The target is an iron-sulfur cluster biosynthesis family protein from Bacillaceae, possibly one domain of a longer chain: MNIYITESAETELLSRRPELTSNLLLIKFDIDGCGCVVSGVSKLIEVKEISEGEELLLCNSKCLKVAVQTQYKWAYDNTIIIEYSTTAKMFQLKSPNEMLNPRMMFVPLV
The binder is a nanobody, numbered here straight along its chain rather than by an antibody scheme, and the first baseline is: QVQLVETGGGSVQAGDSLTLSCAASERISSFGMVGWYRQVPGKEREPVAALAIGSGYANYADSVEGRFTISRDNAKNTMYLRMSSLKPEDTAVYYCAAREPNSGSVGFDYWGQGTQVTVSS

Folding the sequences together gives this model.
Amino acid sequence: MNIYITESAETELLSRRPELTSNLLLIKFDIDGCGCVVSGVSKLIEVKEISEGEELLLCNSKCLKVAVQTQYKWAYDNTIIIEYSTTAKMFQLKSPNEMLNPRMMFVPLV
Amino acid sequence: QVQLVETGGGSVQAGDSLTLSCAASERISSFGMVGWYRQVPGKEREPVAALAIGSGYANYADSVEGRFTISRDNAKNTMYLRMSSLKPEDTAVYYCAAREPNSGSVGFDYWGQGTQVTVSS
């Protein structure tokens, strides 16, 4: 499983949070209710380090590191894409074959 | 409303093989992803296998990798879970699941009612 960050997404992320050169991004599966992983959406979260149950993905970016929750890898495709739509002014998570989140929230460290 | 119906469950001995089927009310090619989950009473439902329809990429839980195979037959509108080298710990209710492409969600929208698999030692 690998991740591709588009030029527009990389530029926007580093513009908002230059600290991402030292921190990491986590694609976090946001679950409603009782903790069942039957539906939900992904968020893009800035973190200082990965935790147990999280793993780094093979990524095209030299500046950014991206992790996922290992237990939820089954919900994604072999390749996933972080895009920033300049028209919609939103981050997006997609695969080559589907839109996974057309309005993915980016949550910076405070 | 999409309907999913599992068949092929039953009781078998450890080391046996069993194939589960999931018939869909819509074409398998119209989904973004299909998968199999299992649940032991008193525990959370856990993923077993998933198949991304567009790419053909299959993902498996570590506990079943090398033993189980997810597949589909578009002409029969059916997906399968071929289970080999079954162990008593594979005993569970097995559910098939599917999601629409481009739903904006990475979870599964549609679920079958489940089929029991029991593996005796």
């Amino acid at each position: 499983m690998n991740i591709y960050i588009t030029e527009s997404a990389e530029t926007e992320l580093l513009s908002r949070r230059p600290e991402l050169t030292s921190n990491l991004l986590l694609i976090k599966f946001d679950i409603d209710g009782c903790g069942c992983v039957v539906s939900g959406v992904s968020k893009l979260i800035e973190v200082k380090e990965i935790s147990e149950g999280e793993e780094l993905l093979l990524c095209n970016s030299k500046c950014l590191k991206v992790a996922v929750q290992t237990q939820y890898k089954w919900a994604y495709d072999n390749t996933i894409i972080i895009e920033y739509s300049t028209t919609a002014k939103m981050f997006q998570l997609k695969s080559p074959n589907e839109m996974l989140n057309p309005r993915m929230m980016f949550v910076p460290l405070v | 409303q999409v309907q999913l119906v599992e068949t092929g469950g039953g009781s078998v001995q450890a080391g046996d093989s069993l194939t589960l089927s999931c018939a869909a009310s819509e074409r398998i090619s119209s989904f973004g992803m299909v998968g199999w989950y299992r649940q032991v009473p008193g525990k959370e439902r856990e993923p077993v296998a998933a198949l991304a329809i567009g790419s053909g990429y299959a993902n498996y839980a570590d506990s079943v990798e090398g033993r189980f195979t997810i597949s589909r037959d578009n002409a029969k509108n059916t997906m399968y879970l071929r289970m080999s080298s079954l162990k008593p710990e594979d005993t569970a209710v097995y559910y098939c699941a599917a999601r629409e492409p481009n739903s904006g969600s990475v979870g599964f929208d549609y679920w079958g009612q489940g089929t029991q698999v029991t593996v005796s030692s």
Everything that follows, structures and effects alike, is computed: a structure prediction model judges each interface, and nothing has been measured in a laboratory.

In this model, the double mutant S105L plus F108P appears to leave the binder no better or worse at binding the target. Both positions are in CDR3, the longest of the binder's three variable loops. In the baseline, the S105 side chain hydrogen-bonds to the backbone of target G40, while its own backbone pairs with target L100. F108 pairs through its backbone with target V38 and stacks on target W74. After the edits, L105 only grazes the target and P108 has no steady contact. N102 of the binder gains a backbone hydrogen bond to target E98, but R99 loses its hydrogen bond to the backbone of target A75. On contacts alone we would expect a cost, so they don't explain the result. The baseline stays.

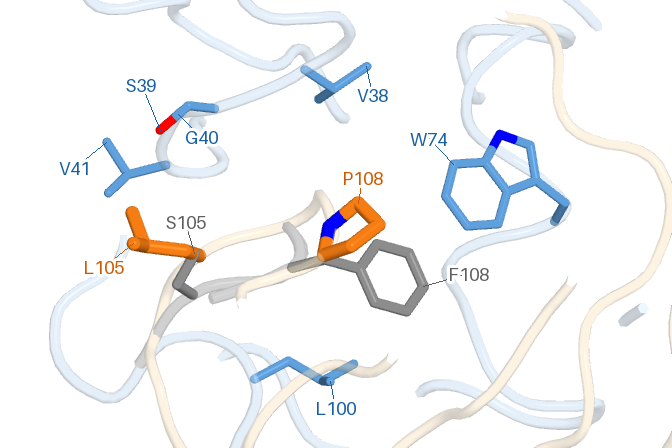
Binder edits S105L and F108P, with old side chains in gray, new ones in orange, and target residues V38, S39, G40, V41, W74 and L100 in blue. Only one of the repeated predictions is pictured each time, with dashes for its possible hydrogen bonds; a bond that most other predictions lack is treated as absent in the text.

The mutant here combines A52Y in CDR2 with R99F in CDR3, and its predicted verdict is strongly destabilizing for binding. In the baseline, A52 makes only light contact with target D77. R99 does much more: its side chain hydrogen-bonds to the backbone of target A75 and forms a salt bridge with target E98. Phenylalanine has no charge to offer E98, which may be part of the problem. The model finds no placement it trusts for the mutant, so there are no new contacts to read, and the two edits can't be separated. The baseline is unchanged.

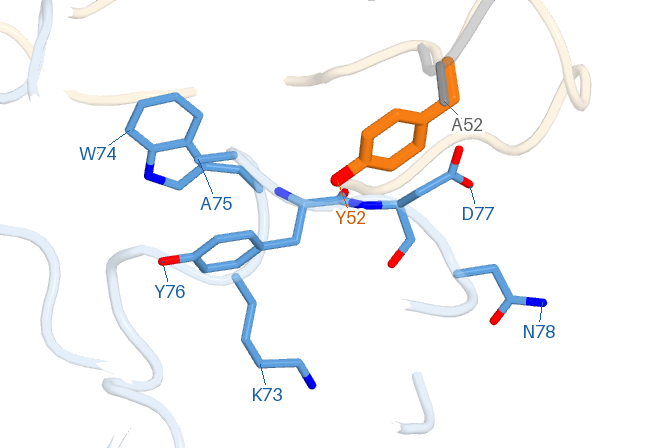
Binder edit A52Y laid onto the earlier design's pose, near target residues K73, W74, A75, Y76, D77 and N78.

In terms of binding the target, R99E presumably makes the binder far inferior to the baseline. This is a single edit, so the effect belongs to this position. The baseline arginine is the one that bridges to target E98 and hydrogen-bonds to the backbone of target A75. Glutamate reverses the charge, and a likely reason for the predicted loss is that two negative groups now face each other. The predicted complex is no longer well defined. We keep the baseline.

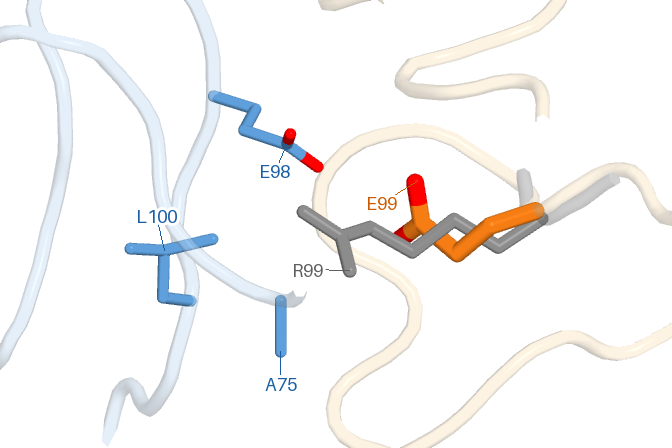
Binder edit R99E laid onto the earlier design's pose, with target residues A75, E98 and L100.

In this model, S55I together with S103E appears to leave the binder much worse at binding the target. S55 is in CDR2, where it hydrogen-bonds to target D77; S103 is in CDR3 and only brushes target M99. Isoleucine has no polar group with which to replace the serine's hydrogen bond, which may contribute. Since both edits arrive at once, S103E could also be responsible, and the model offers no reliable pose to help us decide. The baseline stays in place.

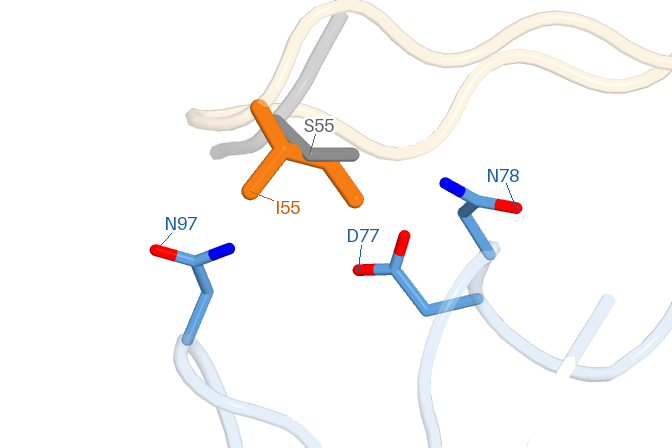
Binder edit S55I laid onto the earlier design's pose, beside target residues D77, N78 and N97.

The mutant S105V returns to CDR3 with a single edit, and its predicted verdict is neutral for binding. The baseline serine has its side-chain hydrogen bond to the backbone of target G40 and its backbone pairing with target L100. Valine shows neither, and instead packs against G40. Perhaps that nonpolar contact makes up for the lost polar ones. The baseline does not change.

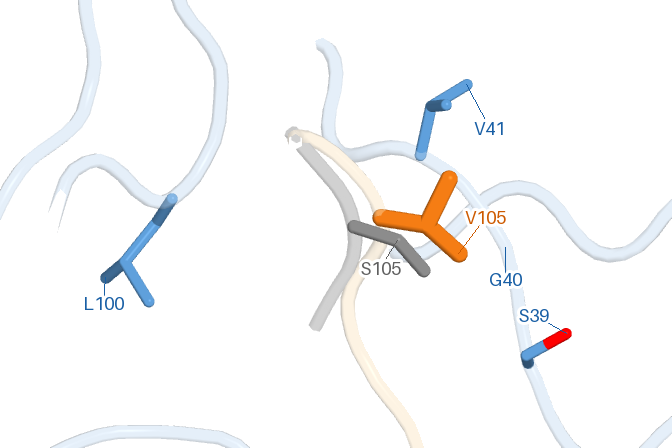
Binder edit S105V, with target residues S39, G40, V41 and L100.

In terms of binding the target, S55G plus Y57W presumably makes the binder inferior to the baseline. Both edits are in CDR2. Before them, S55 hydrogen-bonds to target D77, and Y57 lies against target D77 and N78. Glycine has no side chain at all, so the hydrogen bond from S55 cannot form, and that is a plausible source of trouble. Whether tryptophan at 57 helps or hurts is hidden by the pairing, and the predicted pose is too uncertain to show new contacts. The baseline carries on.

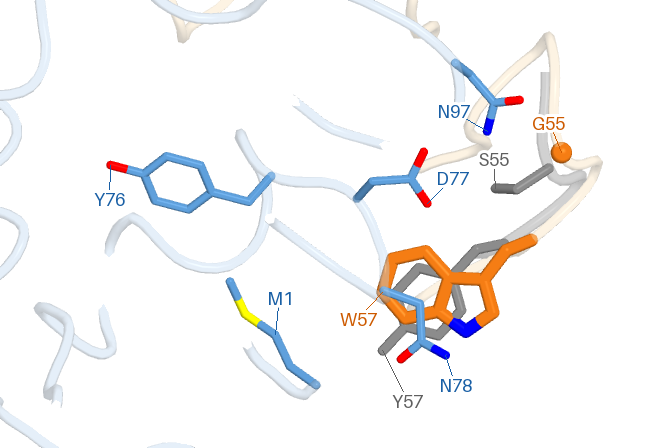
Binder edits Y57W and S55G, with target residues M1, Y76, D77, N78 and N97.

In this model, G104F appears to leave the binder better at binding the target. G104 sits in CDR3 and, having no side chain, only skims the target's strand around V41 and M99 to P102. F104 packs against target L100, N101 and P102. Around it, R99 now also lies against target A75, V106 reaches target Y72, and N102 gains a backbone hydrogen bond to target E98, while Y37 of the binder's framework lets go of target W74. A likely reason is simply that a side chain here covers surface that glycine leaves open. This mutant becomes the new baseline.

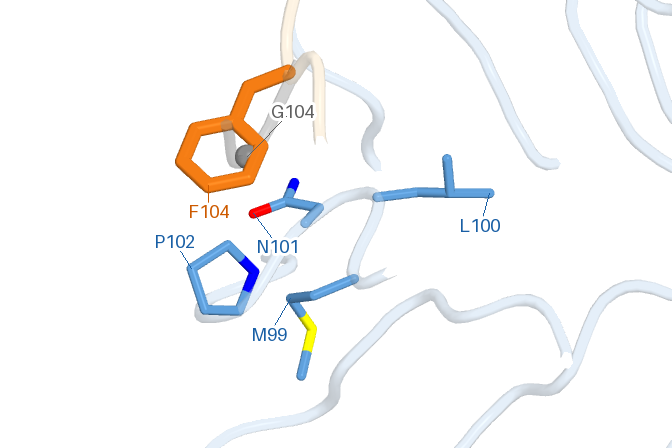
Binder edit G104F, with target residues M99, L100, N101 and P102.

The mutant N59V changes one CDR2 residue, and its predicted verdict is strongly destabilizing for binding. In the baseline, N59 rests against target W74. Valine is smaller and lacks asparagine's polar amide, and the loss of that group may matter, although packing is the only target contact we see for N59. With valine, the model no longer commits to a pose. The baseline remains the one with F104.

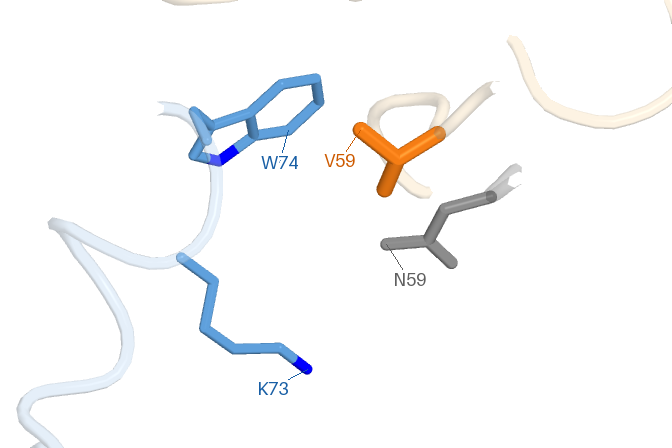
Binder edit N59V, with target residues K73 and W74.

In terms of binding the target, A50G with G107I presumably makes the binder inferior to the baseline. A50, in CDR2, touches target W74 lightly, and so does G50. G107, in CDR3, has only a faint contact with target A75, whereas I107 packs against target S39 and Y72. Those new contacts come with losses nearby: R99 no longer lies against target A75, and F108 leaves target W74. Perhaps the bulk of isoleucine disturbs its neighbors, but the pair isn't split, so this is tentative. The baseline stands.

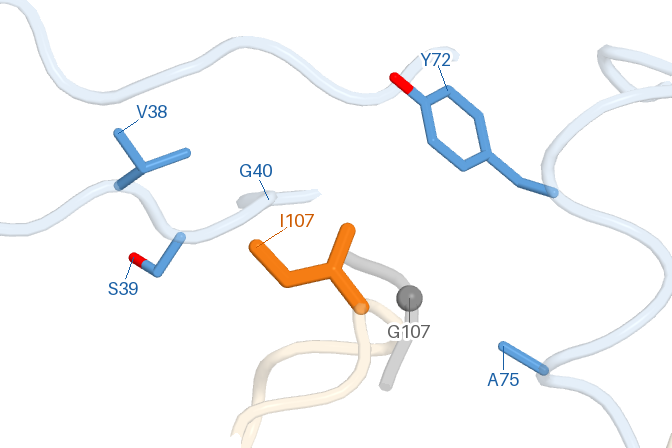
Binder edit G107I, with target residues V38, S39, G40, Y72 and A75.

In this model, F104A appears to leave the binder no better or worse at binding the target. The edit takes the CDR3 phenylalanine of the current baseline down to a single methyl group. F104 packs against target L100, N101 and P102; A104 makes only loose contact with G40, V41, S42 and L100. So much lost contact with so little predicted effect suggests that the aromatic ring itself is not essential here. The contacts don't tell us what compensates. The baseline keeps F104.

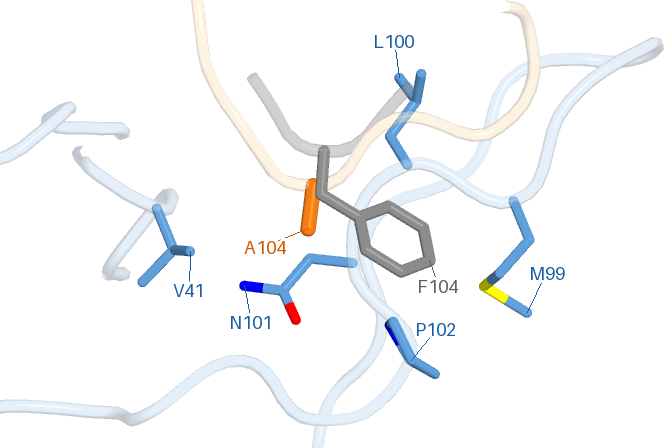
Binder edit F104A, with target residues V41, M99, L100, N101 and P102.

The mutant V106L makes one hydrophobic CDR3 residue slightly longer, and its predicted verdict is destabilizing for binding. V106 nestles against target F29, G40 and Y72. L106 keeps F29 but moves over to target A75 and Y76. Elsewhere, R99 loses its packing on target A75, N102 its backbone hydrogen bond to target E98, and F104 its contact with target L100. One inference is that the extra carbon doesn't fit this spot without shifting the loop. The baseline is kept.

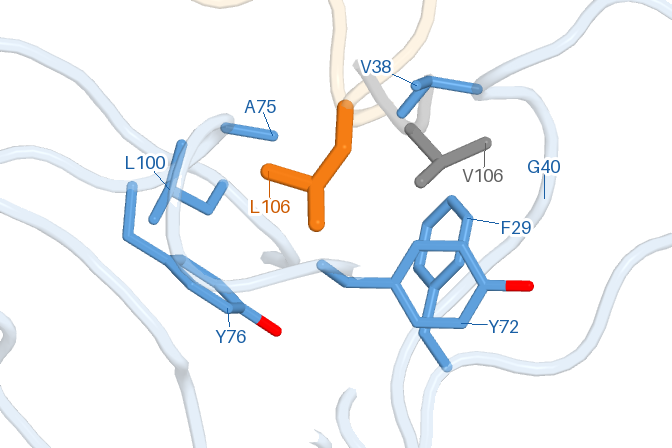
Binder edit V106L, with target residues F29, V38, G40, Y72, A75, Y76 and L100.

In terms of binding the target, M33R presumably makes the binder far inferior to the baseline. M33 is in CDR1, where its flexible, nonpolar side chain packs against target A75 and Y76. Arginine is also long, but it brings a positive charge into what was a nonpolar contact, and that is a reasonable explanation for the predicted drop. The model can't place the mutant with confidence, so we don't see where the arginine would go. The baseline holds.

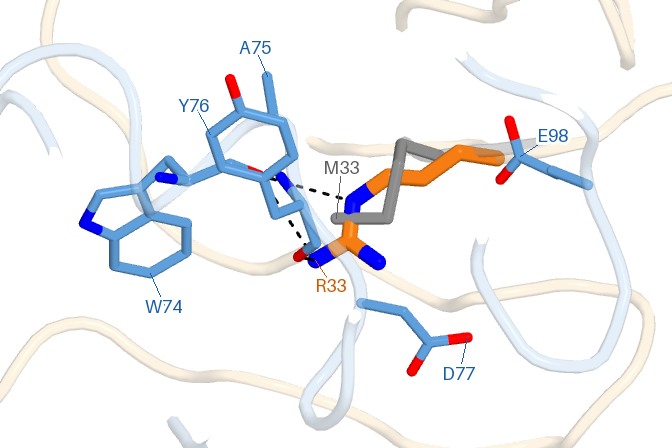
Binder edit M33R, with target residues W74, A75, Y76, D77 and E98.

In this model, G54D plus N59G appears to leave the binder much worse at binding the target. Both edits are in CDR2. G54 is just within reach of target N97, and N59 packs against target W74. Glycine at 59 removes the whole side chain, and with it the contact on W74, which may account for some of the loss. G54D could contribute too, and nothing here isolates it. Again no dependable pose emerges. The baseline is not replaced.

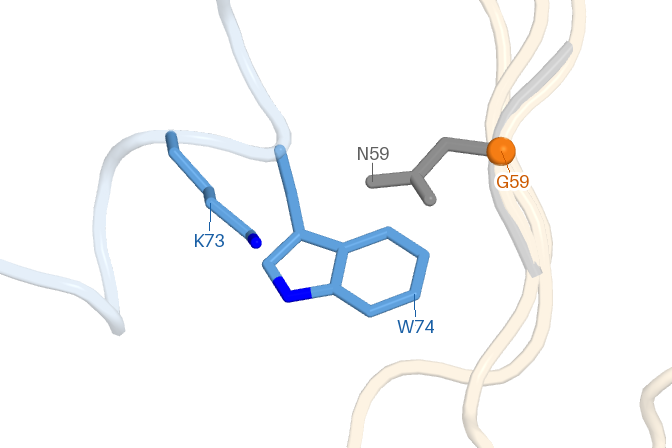
Binder edit N59G laid onto the earlier design's pose, with target residues K73 and W74.

The mutant V106I tries another hydrophobic residue in the same CDR3 spot, and its predicted verdict is destabilizing for binding. I106 keeps V106's contact with target F29 but trades G40 and Y72 for A75, Y76 and L100. The neighbors lose what they lose with leucine: R99's packing on target A75, N102's backbone hydrogen bond to target E98, and F104's contact with target L100. Isoleucine, like leucine, is one carbon larger than valine, so limited room is again the simplest inference. V106 stays in the baseline.

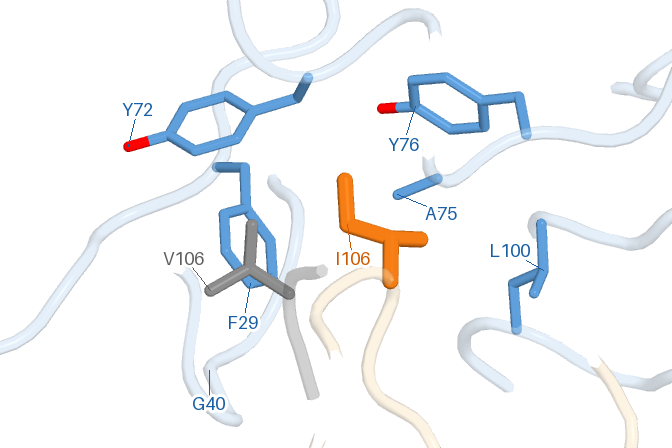
Binder edit V106I, with target residues F29, G40, Y72, A75, Y76 and L100.

In terms of binding the target, S105D presumably makes the binder on par with the baseline. In the current baseline, S105 of CDR3 has only a slight contact with target G40. D105 is similar, lying loosely near target S39 and G40. The added negative charge finds no strong partner and no obvious clash, which fits the flat result. The baseline is the same as before.

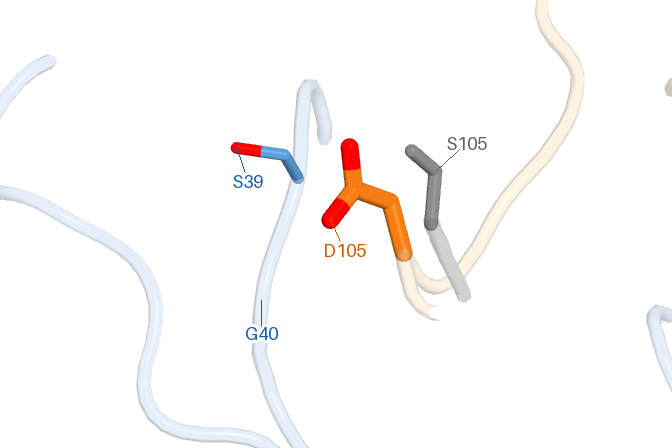
Binder edit S105D, with target residues S39 and G40.

In this model, S105R appears to leave the binder no better or worse at binding the target. This edit puts a long, positively charged side chain where the small serine makes its slight contact with target G40. R105 packs against target S39, yet the extra contact brings no predicted gain. Possibly the arginine stays largely in water and adds little. The baseline keeps its serine.

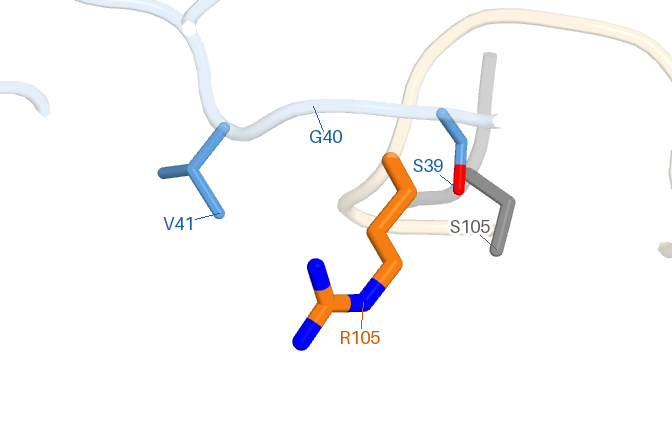
Binder edit S105R, with target residues S39, G40 and V41.

The mutant G54V plus P101R joins a CDR2 edit to a CDR3 edit, and its predicted verdict is stabilizing for binding. G54 has a faint contact with target N97, and P101 a faint one with target E98. V54 now packs against N97. The R101 side chain hydrogen-bonds to the backbone of N97 and lies along E98, where its positive charge plausibly suits the glutamate. N102 also packs against E98, while R99 gives up its packing on target A75. The two edits share the credit, since neither is tested alone. This mutant is the new baseline.

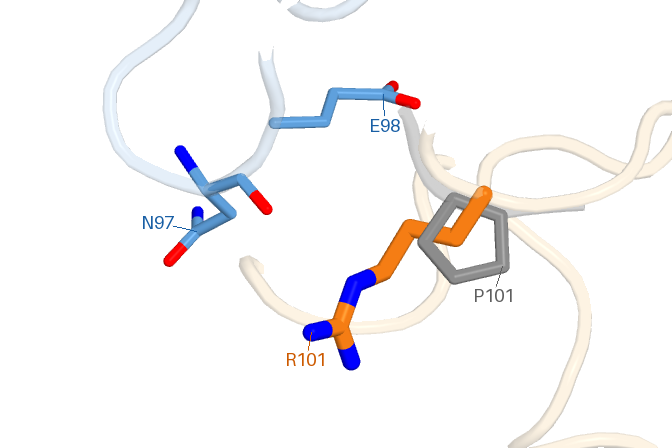
Binder edit P101R, with target residues N97 and E98.

In terms of binding the target, F104M presumably makes the binder superior to the baseline. F104 in CDR3 packs against target M99, L100 and P102, whereas M104 keeps only P102. The one gain nearby is V106 reaching target V41. Fewer contacts with a better prediction means the contact list doesn't explain the result; methionine's flexibility may help it settle, but that is a guess. The mutant replaces the baseline.

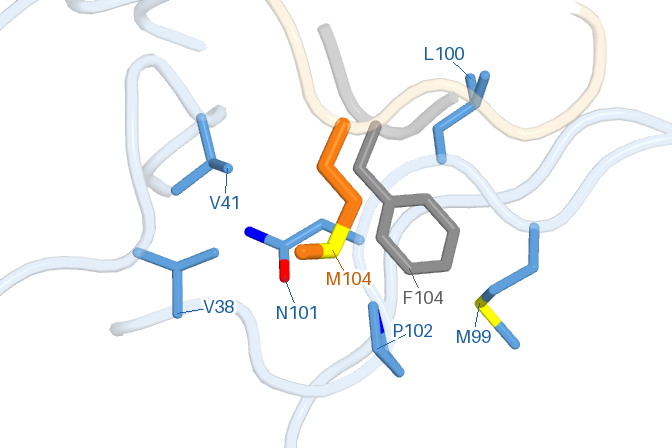
Binder edit F104M, with target residues V38, V41, M99, L100, N101 and P102.

That last mutant is the best design overall, predicted to bind far better than the starting nanobody, from which it differs by G54V, P101R and G104M: QVQLVETGGGSVQAGDSLTLSCAASERISSFGMVGWYRQVPGKEREPVAALAIVSGYANYADSVEGRFTISRDNAKNTMYLRMSSLKPEDTAVYYCAARERNSMSVGFDYWGQGTQVTVSS

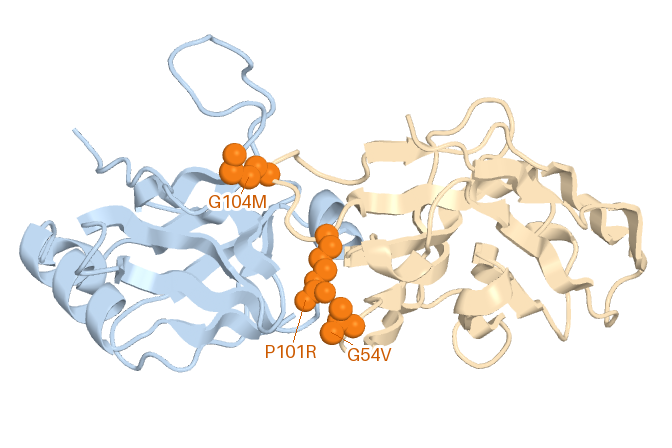
The whole complex, with the target in pale blue, the binder in pale orange, and the side chains that differ from the start as orange spheres.

What does this target want from a binder? The predictions favor a positive charge opposite target E98. R99 supplies it, with a salt bridge to E98 and a side-chain hydrogen bond to the backbone of target A75. Reversing that charge is predicted to be very costly, and the mutant that includes R99F also fares very badly. A second arginine, R101, reaches the same edge of the target, though its benefit is only seen together with V54.

Around target W74, A75 and Y76, the predictions favor keeping what is already there: a nonpolar M33 rather than a charged residue, and N59 rather than valine. Glycine at 59 also appears in a much weaker mutant, but alongside G54D. Next to them, S55 hydrogen-bonds to target D77, and both mutants that remove this serine are predicted to be worse, each with a second edit that may share the blame.

V106 wants to stay valine, since both larger hydrophobic residues tried there are predicted to weaken binding. Position 104 is more forgiving: phenylalanine improves on glycine, alanine matches phenylalanine, and methionine does better still, so a side chain helps but an aromatic one isn't required. Position 105 is the most tolerant, with valine, aspartate and arginine all predicted neutral, so it is a poor place to look for gains. Bulk at 107 is best treated with caution, because the only mutant to try it, paired with A50G, is predicted to be worse.